The target is an HD domain-containing protein from Paenibacillus.

Target sequence: MGIHTYFQSLTDLERIIRCPGKFRQLREGKDDSVEGKILEVADKLDQIYEAFTELQLGNTEKEFVVMYRNALIKIKGIKLHCVDYFLQHILPDIVNEGSRSPIDIEKITNEALAS

Starting minibinder: MSLRRLRRSIRVQIVASFAYGVVKELDFDEEALEEIVEILEEMLENPDLTEETRRKVREIRSLVKEELQ

Here is the predicted structure of the unmutated complex.
């Protein structure tokens, strides 16, 4: 059950990214294209989720705080609708779910967003 | 409500919202949009989603289907 959940979520992001015809531009010479930025966002969303689950469990290892913070800082700088939607509509739910953690996830989130 | 169920719902929200954001950023053809709808329908078959998450995914599915018009 947990293994299927992991594979399903990662596969779903990859399926979206690899939809035929939309990412033919990902060969050498890729730059700051919309497609390249979308790939960066997907990568950082995975990192945010992975780090969040560790922080929510109370894992105090600094690498997860750093991963969470740095991924948020990175996507905040990417001007795309998918980032705007995530920051406005999904991240608040993540912070609310993180309020039960002994780690102050809200503080980490606010500091990252304040840049 | 279990922590794992809540995390699964958050993960689904992230993936669904990302799919919608990508549809808004790129000019997907019909085949690609149908694949996105299939992914969203697979999410809705998960019995562990919170009602809020299920509602959000249904709304996103409808929006993507409108792009098929």
């Amino acid at each position: 059950m947990g293994i299927h959940t992991y594979f399903q979520s990662l596969t779903d992001l990859e399926r979206i990214i690899r939809c035929p015809g939309k990412f033919r531009q990902l060969r050498e010479g890729k730059d700051d294209s919309v497609e390249g930025k979308i790939l960066e966002v997907a990568d950082k969303l995975d990192q945010i989720y992975e780090a969040f689950t560790e922080l929510q469990l109370g894992n105090t290892e600094k690498e997860f705080v750093v991963m969470y913070r740095n991924a948020l800082i990175k996507i905040k700088g990417i001007k795309l609708h998918c980032v705007d939607y995530f920051l406005q509509h999904i991240l608040p739910d993540i912070v609310n779910e993180g309020s039960r953690s002994p780690i102050d996830i809200e503080k980490i989130t606010n500091e990252a967003l304040a840049s | 409500m279990s922590l794992r169920r809540l995390r699964r719902s958050i993960r689904v929200q992230i993936v669904a919202s990302f799919a919608y954001g990508v549809v808004k950023e790129l000019d997907f053809d019909e085949e690609a949009l149908e694949e996105i709808v299939e992914i969203l329908e697979e999410m809705l078959e998960n019995p562990d989603l919170t009602e809020e998450t299920r509602r959000k995914v249904r709304e996103i599915r409808s929006l993507v289907k409108e792009e098929l018009q």

Every structure and every effect of a sequence change described here is computed, not measured.

Problem: Determine whether predicted binding rises after the binder replacements I10E and I60M.

Solution: No, it falls sharply, and no reliable pose emerges. Ile10, in the binder's first helix, lies against target Phe52, Ile94 and Glu97, while Ile60 in the third only grazes target Tyr85. A carboxylate probably suits that oily, partly acidic patch poorly, though either replacement could be responsible.

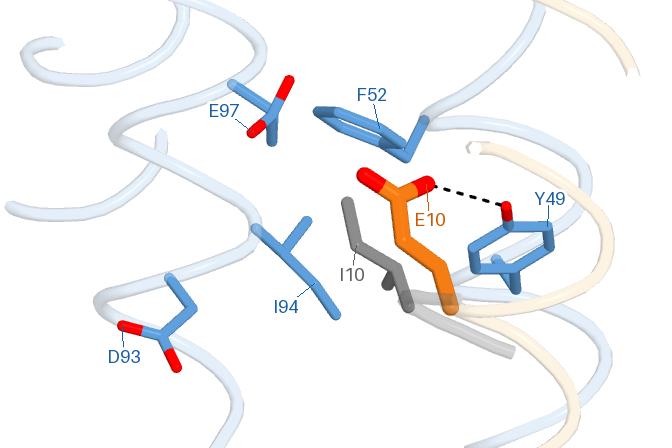
I10E near target Phe52, Ile94 and Glu97, with the old side chain gray, the new one orange and target residues blue. Each close-up shows one of several predicted models, with close polar atoms joined by dashes; the description keeps to bonds found in a majority of the models.

Problem: Suppose D29I and I60R were introduced into the starting design. What would happen to its binding?

Solution: It would likely weaken greatly, again with no dependable pose. The binder's loop residue Asp29 only brushes target Lys22, so the contacts explain little. Both rounds so far replace Ile60, which may help hold the binder's fold together, but neither isolates it.

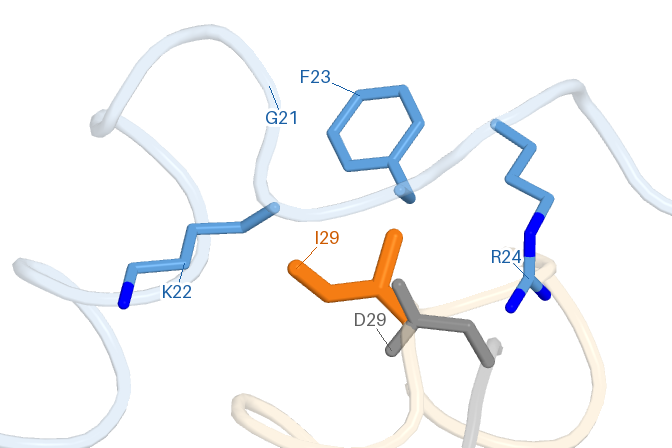
D29I near target Lys22, Phe23 and Arg24.

Problem: Which direction does predicted binding move with I39W?

Solution: Nowhere; it stays about flat, and the starting design remains. In the binder's second helix, Ile39 touches target Arg15 and Ile16, whereas tryptophan touches Leu13 and Ile16. Binder Ile36 loses its own hold on Ile16, so the large ring seems to redistribute contact without much benefit.

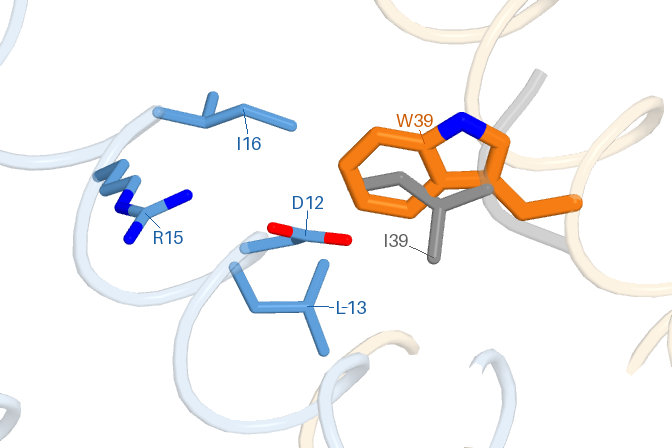
I39W beside target Leu13, Arg15 and Ile16.

Problem: Determine whether modelled binding rises after E25R.

Solution: No, it falls. Glu25, at the end of the binder's first helix, rests against target Leu80 and His81 and hydrogen-bonds to the His81 backbone. Arginine gives these up and reaches target Val34. Its side chain cannot accept a hydrogen bond as glutamate's can, which may explain the loss.

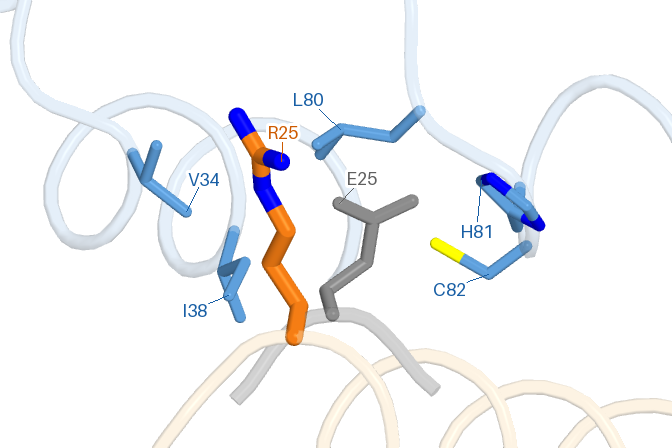
E25R among target Val34, Leu80 and His81.

Problem: Suppose R7F and F18K were introduced. What would happen to binding?

Solution: It would probably weaken a great deal, with the binder docking differently. Binder Phe18 fills a hydrophobic pocket that includes target Leu13, Ile38, Val41, Ala42, Leu45 and Cys82. Lysine instead pairs with target Asp43 and Asp46, and position 7 moves from target Tyr49 and Thr53 to Ile16, Lys22 and Leu26. The cost of burying a charge is a plausible cause, although R7F may contribute.

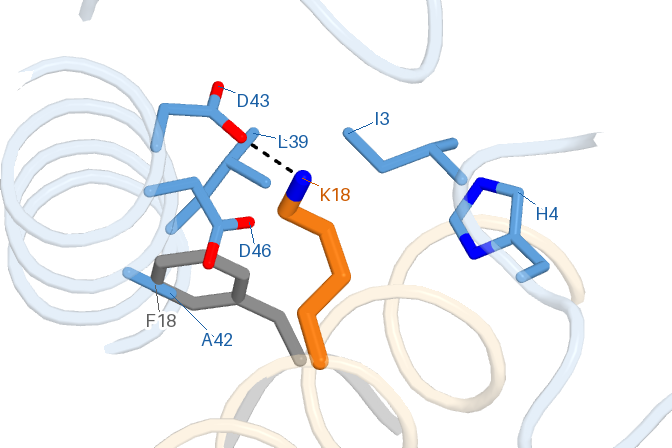
F18K near target Ala42, Asp43 and Asp46, with the old binder laid onto the new pose.

Problem: Which direction does predicted binding move with E52K and E59Q?

Solution: Upward. Glu52, in the binder's third helix, sits close to the equally negative target Asp93, and lysine turns that repulsion into a salt bridge. Position 59 makes no lasting contact in either form, so the charge reversal is the likelier cause. Both replacements carry forward into the best design so far.

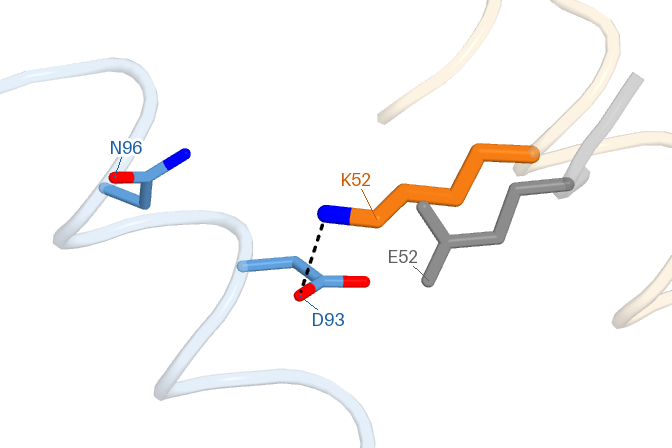
E52K beside target Asp93 and Asn96.

Problem: Determine whether computed binding rises after Q13Y.

Solution: No, it drops. Gln13 in the binder's first helix touches target Ile90. Tyrosine keeps that contact and adds a hydrogen bond to target Asp93, but binder Ile10 loses target Tyr49 and Ile94, and binder Ile14 loses target Leu45. The ring appears to unseat its hydrophobic neighbours.

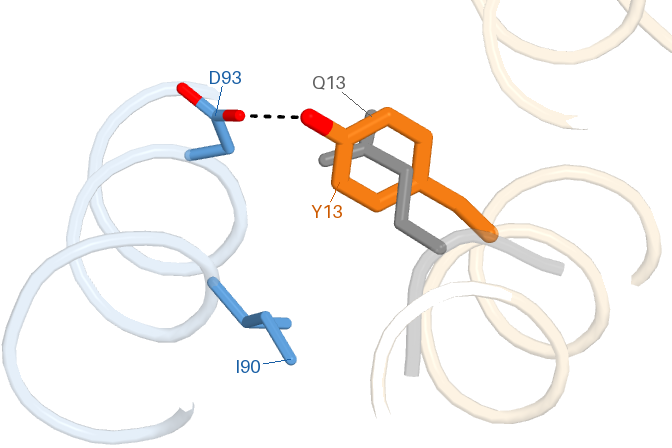
Q13Y beside target Ile90 and Asp93.

Problem: Suppose Q13W and E35L were introduced. What would happen to binding?

Solution: It would likely fall steeply. Binder Trp13 leaves target Ile90 for Asp93 and Glu97, while position 35 in the second helix touches target Cys19 before and after. Binder Ile10 and Ile14 again lose contacts, suggesting crowding by the ring, though E35L may add to the decline.

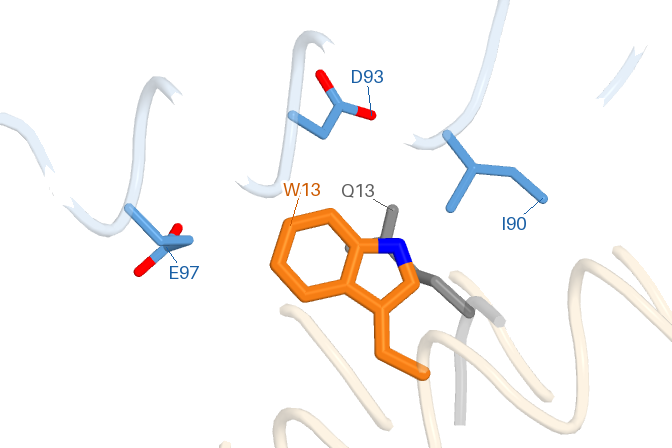
Q13W near target Ile90, Asp93 and Glu97.

Problem: Which direction does modelled binding move with E25L?

Solution: Steeply downward. Leucine reaches target Ile38 and Leu80 but cannot make the binder glutamate's hydrogen bond to the target's His81 backbone. Binder Lys24 also lets go of His81. Hydrophobic contact seems a poor substitute for this polar anchor.

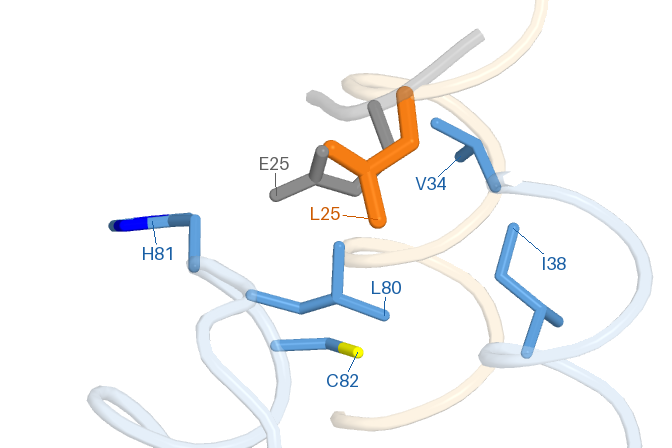
E25L among target Ile38, Leu80 and His81.

Problem: Determine whether predicted binding rises after I14L, S17T and E25Q.

Solution: No, it falls heavily. In the binder's first helix, Leu14 keeps target Leu45 and Tyr49 but trades Ile94 for Phe86, and Thr17 adds Phe86 to serine's contacts with target Tyr85 and Ile90. Binder Gln25 keeps target Leu80 and loses the His81 hydrogen bond. The altered shapes may disturb a close fit, but the three effects cannot be separated.

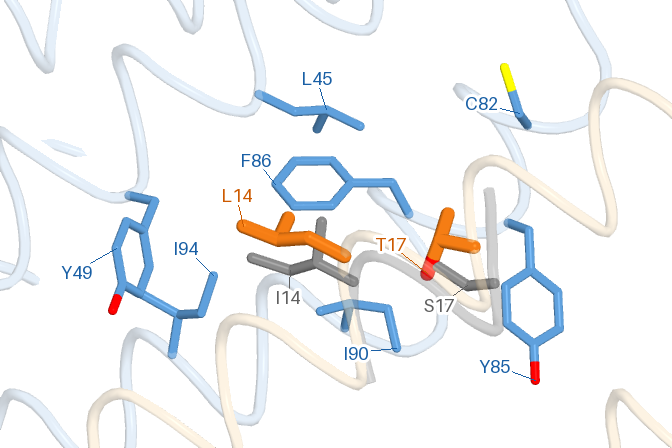
I14L and S17T near target Leu45, Tyr49, Tyr85, Phe86 and Ile90.

Problem: Suppose L6F were introduced. What would happen to binding?

Solution: It would likely improve. Leu6, early in the binder's first helix, touches target Glu97. Phenylalanine lies against target Thr53, Gln56 and Leu57 instead, and binder Ile10 gains Thr53 too. The broad ring probably covers this helical surface better. L6F joins the best design so far.

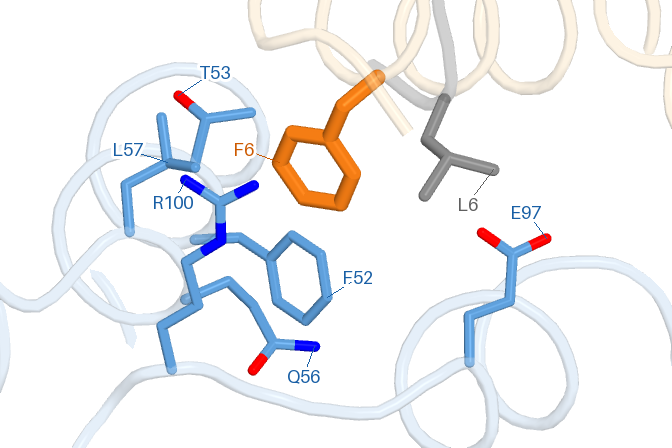
L6F near target Thr53, Gln56, Leu57 and Glu97.

Problem: Which direction does computed binding move with L3D, K24R and Q59K?

Solution: Upward. Binder position 3 still touches target Leu57, and position 59 stays clear of the target. Binder Arg24 adds a hydrogen bond to target His81, which lysine merely touched. That bond may help, as may an aspartate stabilising the start of a helix, but no replacement is isolated. All three are kept, even though binder Lys52 loses some contact with the target.

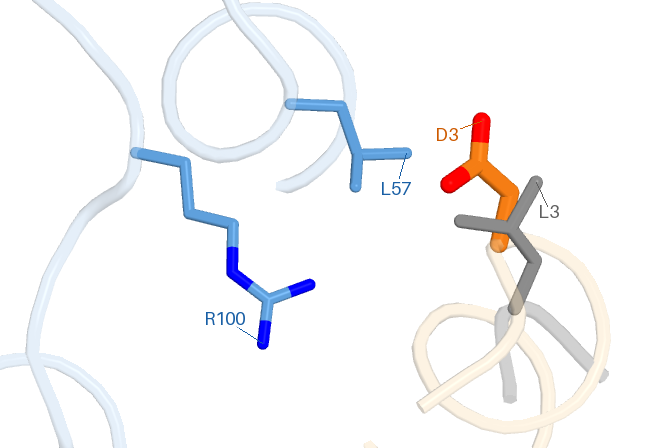
L3D near target Leu57 and Arg100.

Problem: Determine whether predicted binding rises after I10T and R11L.

Solution: No, it drops sharply. Binder Thr10 keeps target Tyr49, Phe52 and Ile94 but loses Thr53, offering a smaller, more polar group to an oily patch. Binder Leu11 keeps target Tyr49 but lacks arginine's hydrogen bond to Ser9 and salt bridge to Asp46. Either could matter, and binder Phe6 also slips off target Thr53 and Leu57.

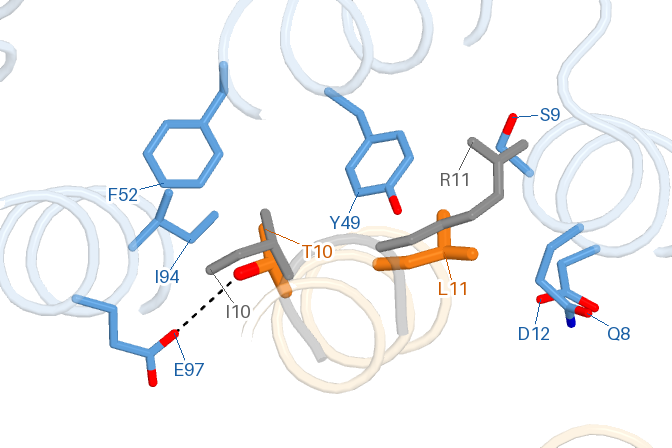
I10T and R11L near target Ser9, Tyr49, Phe52 and Ile94.

Problem: Suppose D27Q were introduced. What would happen to binding?

Solution: Probably little change at all, so it is not kept. Asp27, in a binder loop, has no lasting target contact at this stage. Glutamine comes with a backbone hydrogen bond to target Lys22, which seems to add little at the interface's edge.

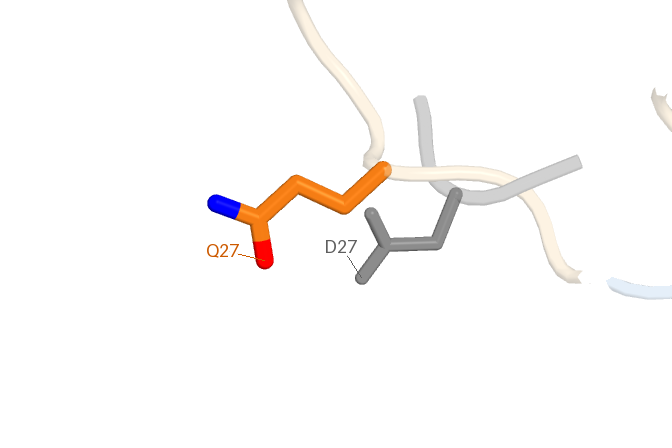
D27Q, with no target residue close enough to be drawn.

Problem: Which direction does modelled binding move with F6L, E25K and K56R?

Solution: Far downward. Binder Leu6 returns to target Glu97, abandoning the ring's contacts. Binder Lys25 touches target Val34, Ile38 and Leu80 but loses the His81 hydrogen bond. In the binder's third helix, Arg56 only skims target Asp93, where lysine formed a salt bridge. The first two echo earlier rounds, but each share is unknown.

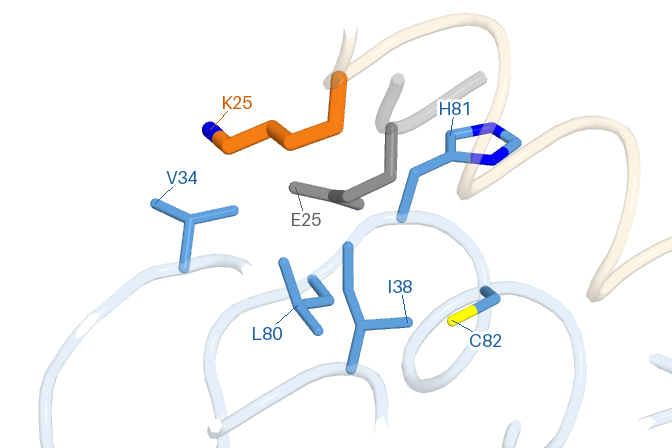
E25K among target Val34, Ile38, Leu80 and His81.

Problem: Determine whether computed binding rises after R7H, D27W and K56S.

Solution: No, it falls a long way, and the pose shifts. Binder His7 hydrogen-bonds to target Thr53 and Gln56 but loses arginine's salt bridge to Glu54. Binder Ser56 cannot pair with target Asp93, and Trp27 finds no steady partner. Removing two positive charges that face target acids is a plausible explanation.

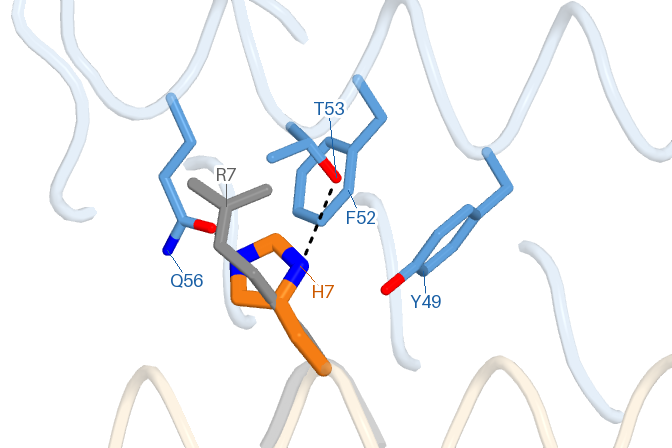
R7H near target Phe52, Thr53 and Gln56, with the old binder laid onto the new pose.

Problem: Suppose R11K and E25Q were introduced. What would happen to binding?

Solution: It would probably stay much the same, and neither is adopted. Binder Lys11 remains on target Tyr49 and forms a salt bridge with Asp12 in place of Asp46. Binder Gln25 this time preserves the hydrogen bond to the target's His81 backbone. An amide can accept such a bond, which suggests that the bond matters more than the negative charge.

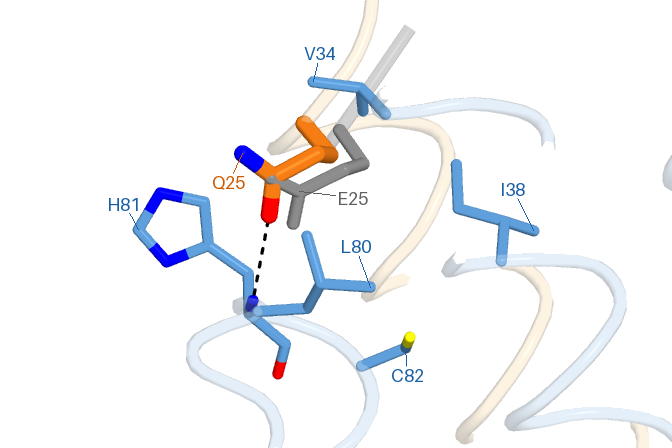
E25Q beside target Leu80, His81 and Cys82.

Problem: Which direction does predicted binding move with Q13W and G21M?

Solution: Downward. Gly21 in the binder's first helix hardly meets the target, whereas methionine reaches target Leu45, Cys82, Phe86 and Ile90. Binder Trp13 spreads over target Asp93, Ile94 and Glu97. Yet binder Phe6 loses target Thr53 and Leu57, so the added bulk may displace the helix. Methionine's own effect remains unclear.

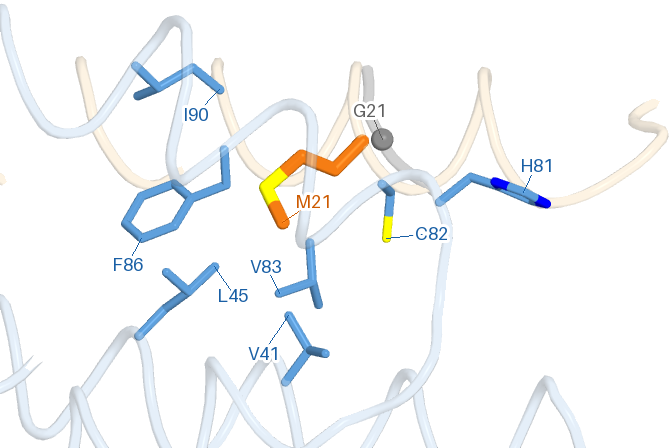
G21M among target Leu45, Cys82, Phe86 and Ile90.

Problem: Determine whether modelled binding rises after R11K and F28L.

Solution: No, it stays roughly level, and neither is kept. Binder Lys11 holds target Tyr49 without arginine's bonds to Ser9 and Asp46, so those appear dispensable. In the binder's loop, Phe28 only grazes target Ile16 and Cys19, and leucine's loss of those contacts seems to cost little.

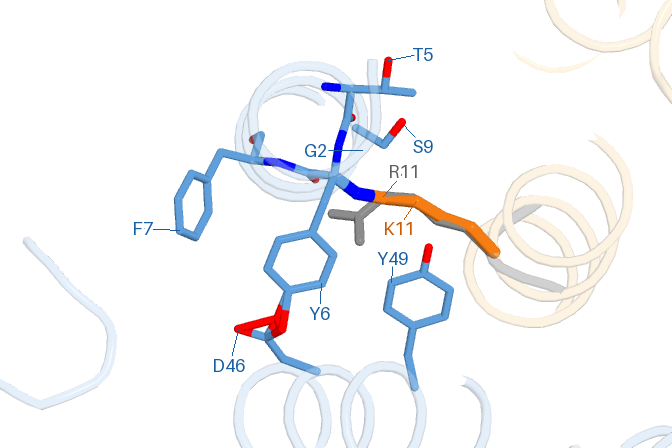
R11K near target Ser9, Asp46 and Tyr49.

The best design overall comes from round 12 and carries L3D, L6F, K24R, E52K and E59K relative to the start. It is predicted to bind far better than the starting design, with a confidently modelled interface.

Final sequence: MSDRRFRRSIRVQIVASFAYGVVRELDFDEEALEEIVEILEEMLENPDLTEKTRRKVRKIRSLVKEELQ

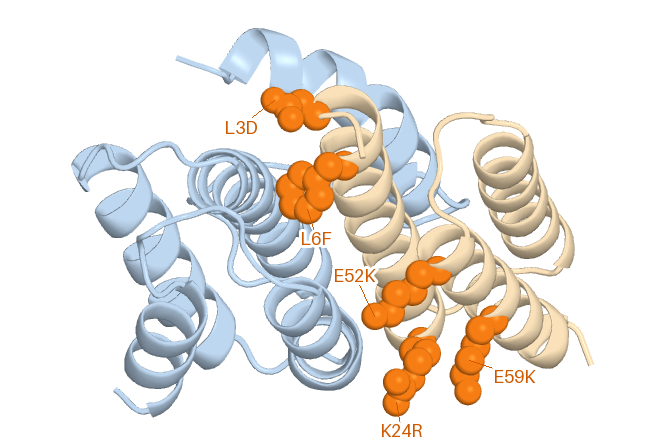
The final complex, with the target pale blue, the binder pale orange and side chains that differ from the start as orange spheres.

The predictions favor a binder whose first helix lays closely fitting hydrophobic side chains along the target. Phe18 fills the pocket around target Ile38, Val41 and Leu45, Ile10 and Ile14 cover the region around target Tyr49, and Phe6 rests on target Thr53, Gln56 and Leu57. Of these, only the benefit of Phe6 is shown by a lone replacement.

Around that core, they favor a hydrogen-bond acceptor at binder position 25 for the target's His81 backbone, preferably glutamate, with Arg24 alongside. Positive side chains appear to suit the target's acids, with binder Arg7 facing Glu54 and Lys56 facing Asp93, and lysine preferred to glutamate at nearby position 52. Binder position 11 tolerates arginine or lysine, and positions 27 and 39 allow some variation.

The predictions argue against large rings at binder position 13 and against leucine or a positive charge at 25. Less certainly, because these replacements came with others, they discourage polar or charged side chains at 10 and 18 and changes to Ile60. Extra contacts seem of little use when they pull the first helix's hydrophobic residues out of place.